The target is a WXG100 family type VII secretion target from Streptosporangiaceae.

Target sequence: MSGPQDQVLIDWKSIRELAVLFDRLGDDVVRRKRAATSLGSAAGLVGGDEEGRAFAEWYTDGFDSLTGAMTRIAEKNFTWAGDLRDFDKLWDHLEHKIISTLPEIPDIPAPPIPQAPPRGVGA

Starting binder sequence: MSSFDERIKELLREGKKNPGSISEEKIVELAEEYREEYAENSDKDPAEIIEEFFEKVLELMLKR

Co-folded model of the target and the binder:
Amino acid sequence: MSGPQDQVLIDWKSIRELAVLFDRLGDDVVRRKRAATSLGSAAGLVGGDEEGRAFAEWYTDGFDSLTGAMTRIAEKNFTWAGDLRDFDKLWDHLEHKIISTLPEIPDIPAPPIPQAPPRGVGA
Amino acid sequence: MSSFDERIKELLREGKKNPGSISEEKIVELAEEYREEYAENSDKDPAEIIEEFFEKVLELMLKR
Repeated sequence: MSGPQDQVLIDWKSIRELAVLFDRLGDDVVRRKRAATSLGSAAGLVGGDEEGRAFAEWYTDGFDSLTGAMTRIAEKNFTWAGDLRDFDKLWDHLEHKIISTLPEIPDIPAPPIPQAPPRGVGA
Repeated sequence: MSSFDERIKELLREGKKNPGSISEEKIVELAEEYREEYAENSDKDPAEIIEEFFEKVLELMLKR
């Protein structure tokens, strides 16, 4: 469902570990693509008959699409990893900025905290 | 599994009829569906599942 991942408390260790997992999945796909690359080369034009040439052309075209898909999947995983790291950095920066820019809290409808005798911030 | 085999075969068959019609996007969609299907019902690492998918596509491509 849309928006099921809204969290009030973020476990930054888990976010960083998830980013590592996405990087590893992307790396594994790239390694698999490299291992398969020689299969594309070996399936180039072979023999001289028409049936062999037709198979080689189909295979090469399909292999190019497959390795393109492998590249896209790897890139998606690397993008997820980067986005998680950017989110981690953005959240940390935003948290520091909010804390440093908050004025002393007047009567805000946040949870009522018993106040000590008036501090002169009843605005 | 055999449902994905048939879907992969159909994709490859379309490529034989229309050169260039095997789109990377369709392969990515199948790969992601394969991962989701087997991740819920398997203790395998998602990377292993994706590698199995690509190996299966390669195997079916090498079968004429």

All structures and binding effects here are model predictions, and experiments might show something different.

## Candidate 1

The binder receives two swaps, Gly20→Tyr and Met61→Ala. Gly20, in a loop, makes a backbone hydrogen bond to target Asp61, while Met61, on helix 3, lies against target Trp58, Tyr59, Gly62 and Phe63.

The pair is predicted to impair binding severely, so the starting binder remains the working design. No reliable bound structure emerges. Alanine probably leaves the aromatic patch uncovered, and tyrosine may strain the loop.

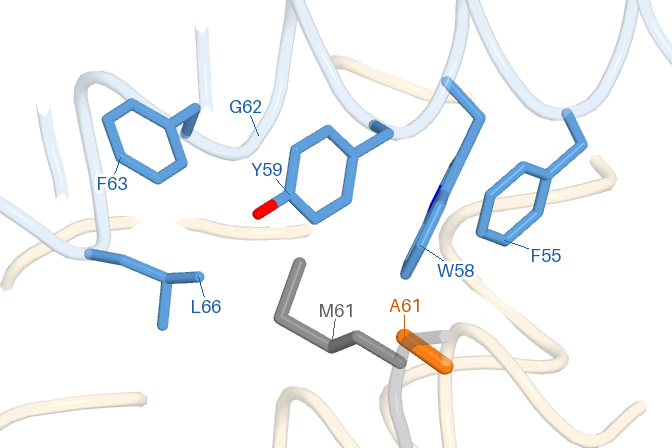
Met61→Ala near target Trp58, Tyr59, Gly62 and Phe63, with the old side chain gray, the new one orange and target residues blue. These views use one predicted model apiece and draw its polar contacts as dashes; the text counts only contacts that most of the models share.

## Candidate 2

Next come Ile27→Ala and Glu48→Asp. On helix 2, Ile27 rests on target Ser65, Leu66 and Ala69; Glu48, on helix 3, has no lasting partner.

These swaps are predicted to improve binding, and both enter the working design. Ala27 only grazes target Leu66 and Ala69, Asp48 forms a salt bridge with target Arg32, and binder Ile22 gains contact with target Gly62. The charge pair may help, or the smaller residue may let helix 2 settle differently.

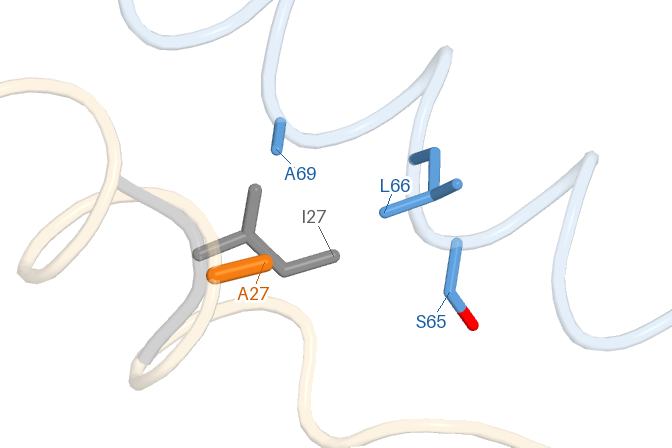
Ile27→Ala beside target Ser65, Leu66 and Ala69.

## Candidate 3

Glu24→Lys and Ala27→Val both alter helix 2. Glu24 sits against target Gly68 and Ala69, and Ala27 lightly brushes target Leu66 and Ala69.

A large impairment of binding is predicted, and the swaps are dropped. The model cannot place the binder with confidence. Lysine would bring positive charge near target Arg72, a plausible cost, though valine may contribute.

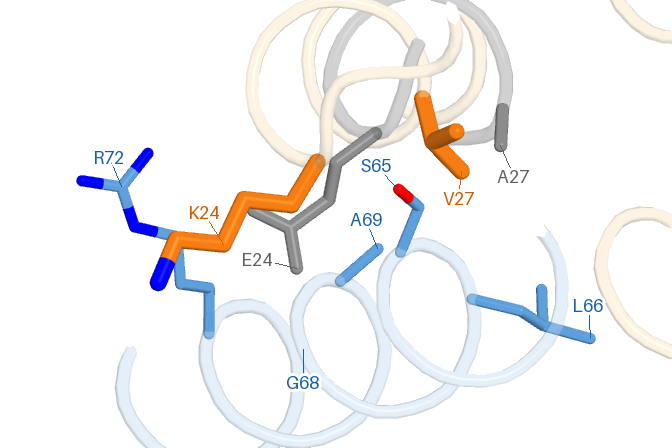
Glu24→Lys and Ala27→Val near target Leu66, Gly68, Ala69 and Arg72.

## Candidate 4

Leu12→Lys replaces a helix 1 residue that leans on target Trp58. With it, Ala27→Thr changes the light contact with target Leu66 and Ala69.

This combination is predicted to impair binding greatly and is set aside. Its docking is uncertain, but both swaps put polar groups beside nonpolar surfaces, where shedding water could be costly.

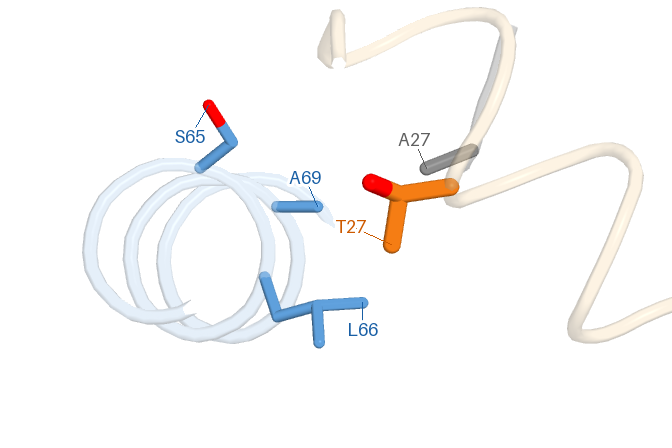
Ala27→Thr beside target Ser65, Leu66 and Ala69.

## Candidate 5

Glu24→Asp shortens the side chain lying on target Gly68 and Ala69. Val57→Leu enlarges a helix 3 residue touching target Leu66.

Although both swaps are conservative, they are predicted to impair binding sharply, and neither is kept. No dependable complex is found. Aspartate may lack the necessary reach, or leucine may crowd the interface.

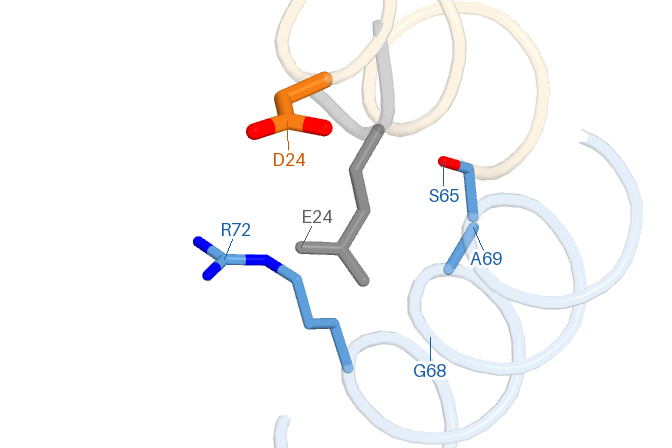
Glu24→Asp, laid onto the working design's pose, near target Gly68, Ala69 and Arg72.

## Candidate 6

This candidate combines Ala47→Trp and Arg64→Met. Ala47, early in helix 3, meets target Asp28 and Arg32, while the terminal Arg64 just reaches target Phe55.

The working design stands, because the pair is predicted to impair binding heavily. The binder has no convincing placement, perhaps because tryptophan cannot fit where a methyl group sat.

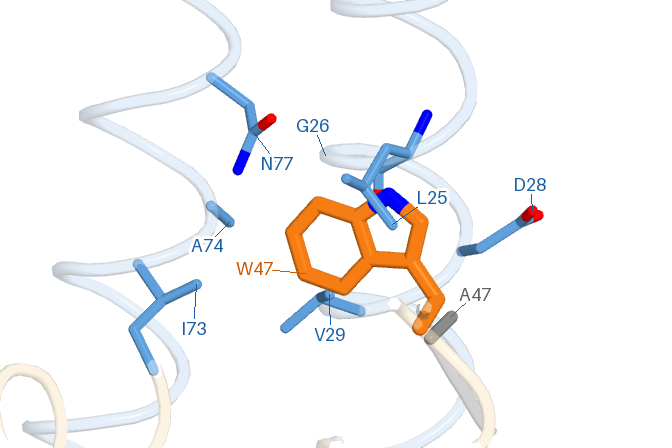
Ala47→Trp, laid onto the working design's pose, near target Leu25, Asp28 and Val29.

## Candidate 7

Ala47→Asp and Met61→Glu add two acids to helix 3. Ala47 contacts target Asp28 and Arg32, and Met61 covers target Trp58, Tyr59 and Gly62.

Together they are predicted to impair binding severely and are discarded. The bound arrangement is unresolved. Asp47 could repel target Asp28, and the binder's new Glu61 would press a charge against aromatic rings.

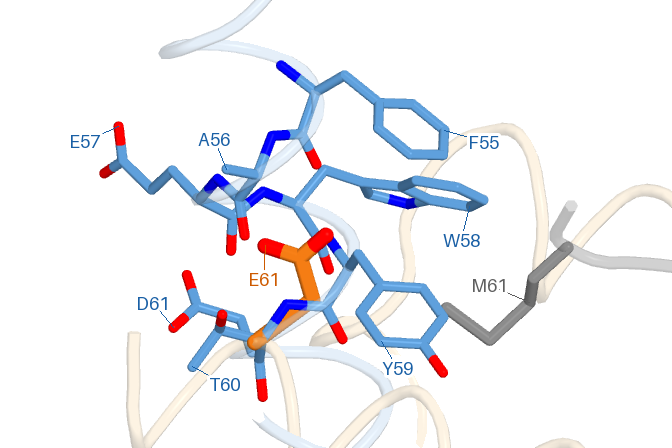
Met61→Glu, laid onto the working design's pose, near target Trp58 and Tyr59.

## Candidate 8

Here the swaps are Ile22→Leu and Glu24→Gln. Ile22, in the loop before helix 2, touches target Gly62 and hydrogen-bonds through its backbone to target Ser65. Glu24 rests on target Gly68 and Ala69.

The candidate is predicted to impair binding by a wide margin and goes no further. No trustworthy structure results. Leucine's different branching may fit poorly, or losing the negative charge near target Arg72 may matter.

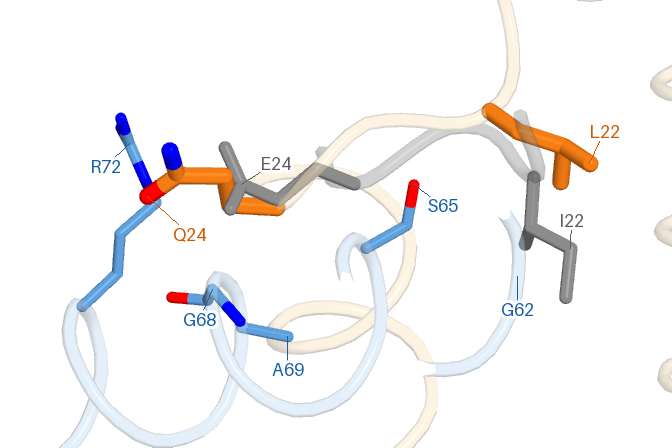
Glu24→Gln and Ile22→Leu, laid onto the working design's pose, near target Gly62, Ser65, Ala69 and Arg72.

## Candidate 9

Gly15→Asp changes a helix 1 residue that skims target Trp58. Ile22→Arg replaces the loop residue that meets target Gly62 and Ser65.

Binding is predicted to be greatly impaired, leaving the working design unchanged. The model settles on no clear complex, possibly because neither site suits a larger, charged side chain.

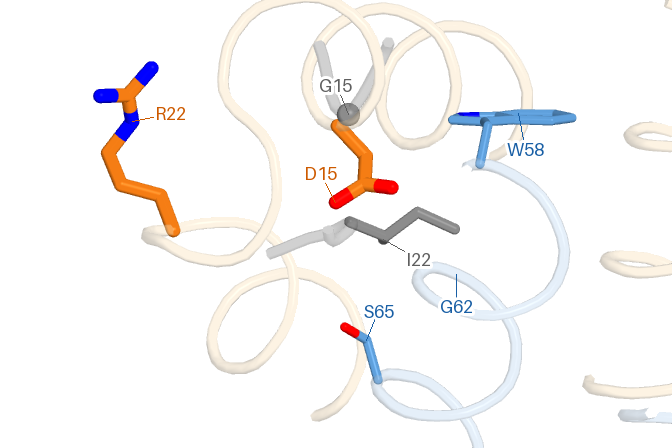
Ile22→Arg and Gly15→Asp, laid onto the working design's pose, near target Trp58, Gly62 and Ser65.

## Candidate 10

Asp48→Glu restores the original residue in place of one that forms a salt bridge with target Arg32. Phe54→Val shrinks a helix 3 side chain spanning target Leu66, Ala69, Met70 and Ile73.

The pair is predicted to improve binding, and this becomes the working design. Glu48 lies against target Arg32 without the salt bridge, and Val54 retains target Leu66 and Met70. Binder Ala47, Phe53 and Leu62 gain contacts with target Val29, Leu66 and Phe55, respectively. Removing the ring may let the whole helix seat better, though neither swap is tested alone.

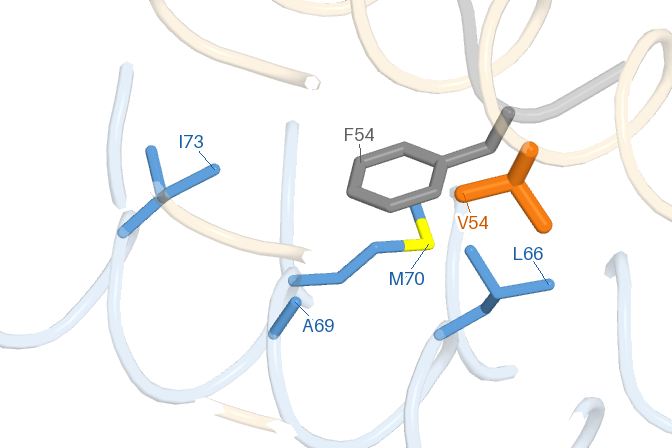
Phe54→Val against target Leu66, Ala69, Met70 and Ile73.

## Candidate 11

Glu51→Leu and Leu58→Arg both fall on helix 3. Binder Glu51 makes a salt bridge with target Arg32, and Leu58 nestles among target Leu39, Tyr59, Phe63 and Leu66.

These swaps are predicted to impair binding drastically and are not retained. No credible docking remains. One swap removes a charge pair and the other would bury a charge in a hydrophobic pocket, so either could be responsible.

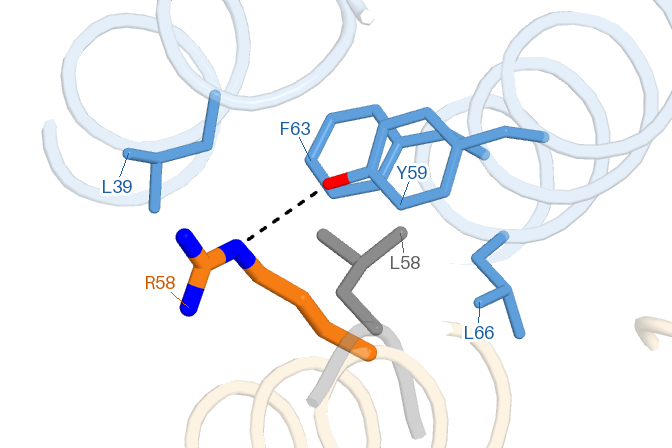
Leu58→Arg among target Leu39, Tyr59, Phe63 and Leu66.

## Candidate 12

Ile22→Val trims the loop residue whose backbone bonds to target Ser65. Glu48→Asp shortens the side chain resting on target Arg32.

The prediction is that binding is greatly impaired, so both are dropped. The binder's position is uncertain. Since Asp48 was tolerated in candidate 2, suspicion falls more on valine, although position 54 has changed since then.

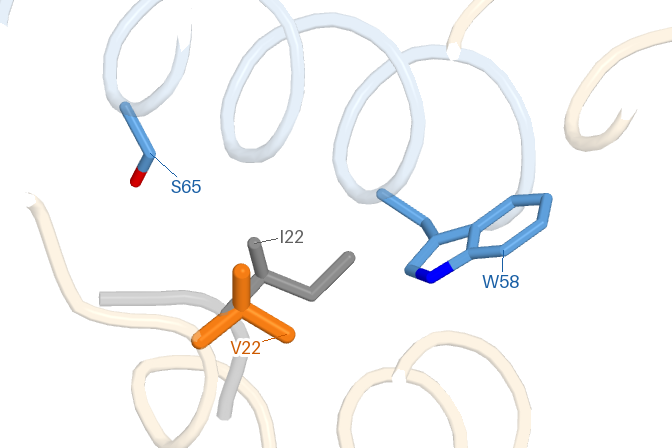
Ile22→Val near target Trp58 and Ser65.

## Candidate 13

Arg35→Leu is paired with Asp45→Glu. Arg35, on helix 2, hydrogen-bonds to the backbone of target Arg119 and touches target Val121. Asp45, in a loop, sits near the like-charged target Asp28.

This candidate is predicted to impair binding strongly and is left behind. It yields no reliable complex. Leucine cannot supply the side-chain hydrogen bond, and glutamate preserves the possible repulsion.

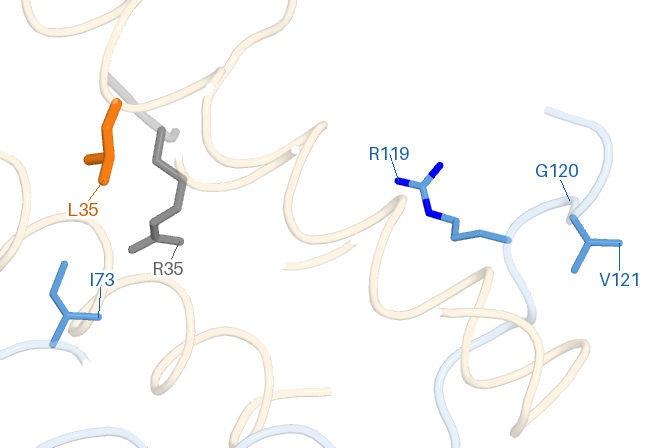
Arg35→Leu near target Arg119, Gly120 and Val121.

## Candidate 14

Glu36→Phe replaces a helix 2 residue contacting target Arg119. It accompanies Leu58→Arg, in the pocket of target Leu39, Tyr59, Phe63 and Leu66.

A severe impairment of binding is predicted, and the working design holds. Again the complex is poorly defined. The resemblance to candidate 11 points toward the shared arginine, without clearing either accompanying swap.

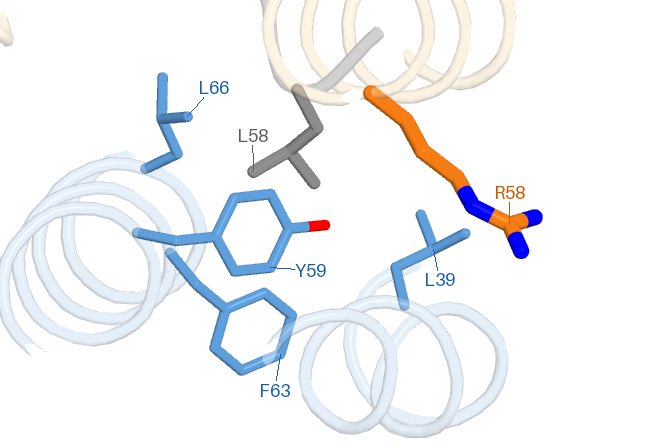
Leu58→Arg, laid onto the working design's pose, among target Leu39, Tyr59, Phe63 and Leu66.

## Candidate 15

The swaps are Glu33→Asp and Arg64→Gln. Glu33, on helix 2, has no persistent target contact. Arg64 now forms a salt bridge with target Glu51 and lies on target Phe55.

They are predicted to improve binding, and both join the working design. Asp33 also lacks a partner, while Gln64 rests on target Trp58. Binder Ile22 gains packing against target Ser65, and binder Phe53 loses target Leu66. A neutral residue may suit the aromatic patch, but the contacts do not clearly explain the gain.

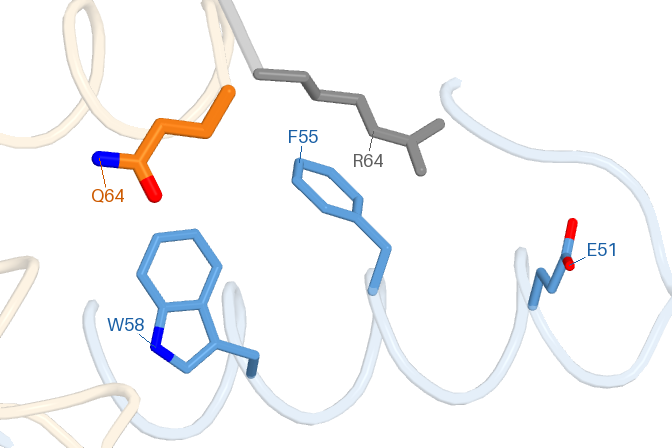
Arg64→Gln near target Glu51, Phe55 and Trp58.

## Candidate 16

Ile22→Val is combined with Ile50→Leu. Ile22 now touches target Gly62, Ser65 and Leu66, and Ile50, on helix 3, lies against target Met70 and Ile73.

The pair is predicted to impair binding greatly and is not adopted. Val22 keeps the backbone bond to target Ser65 but trades target Gly62 and Leu66 for target Asp61. Leu50 exchanges target Met70 for Val29. Binder Phe53 regains target Leu66, while binder Glu24 loses target Ala69. Poorer hydrophobic packing is a likely cause, and candidate 12 also implicates valine.

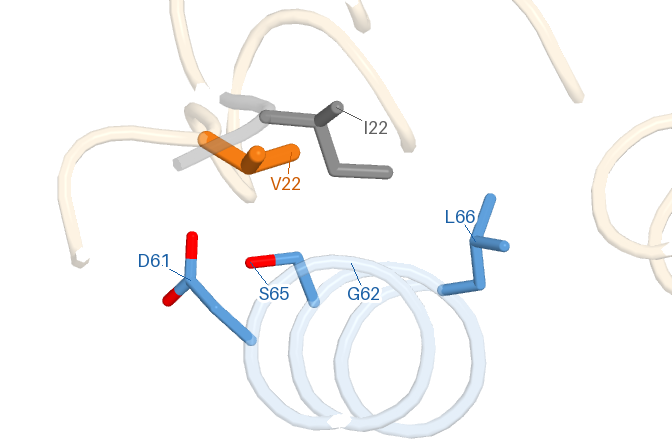
Ile22→Val near target Asp61, Gly62, Ser65 and Leu66.

## What the predictions favor

Candidate 15 is the best design, carrying Ile27→Ala, Glu33→Asp, Phe54→Val and Arg64→Gln. Its interface is modelled with confidence, and it is predicted to bind far better than the starting binder.

Final binder sequence: MSSFDERIKELLREGKKNPGSISEEKAVELAEDYREEYAENSDKDPAEIIEEFVEKVLELMLKQ

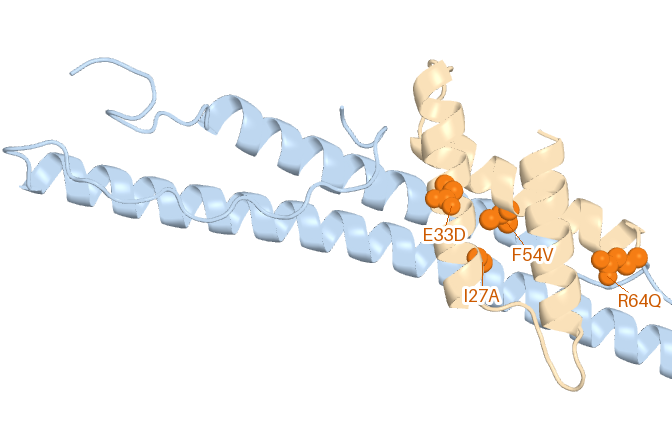
The final complex, with the target pale blue, the binder pale orange and side chains that differ from the start as orange spheres.

The predictions favor a hydrophobic face on binder helix 3. Ile50, Val54 and Val57 cover target Leu66, Met70 and Ile73; Leu58 fills the neighboring pocket; and Met61 and Leu62 meet the aromatic patch around target Tyr59. Binder Leu12, Lys16 and Gln64 lie against target Trp58, and Ile22 holds the loop beside target Ser65. Small residues appear to suit binder positions 27 and 47.

Around this core, the predictions favor acids facing basic residues: binder Glu24, Glu32 and Glu36 pair with target Arg72, Lys76 and Arg119, respectively, and binder Asp45 and Glu51 with target Arg32.

They disfavor charge at binder positions 58 and 61, bulk at 47, and replacing Ile22 or Glu24, even conservatively. Because every swap is tested in a pair, these preferences remain inferences.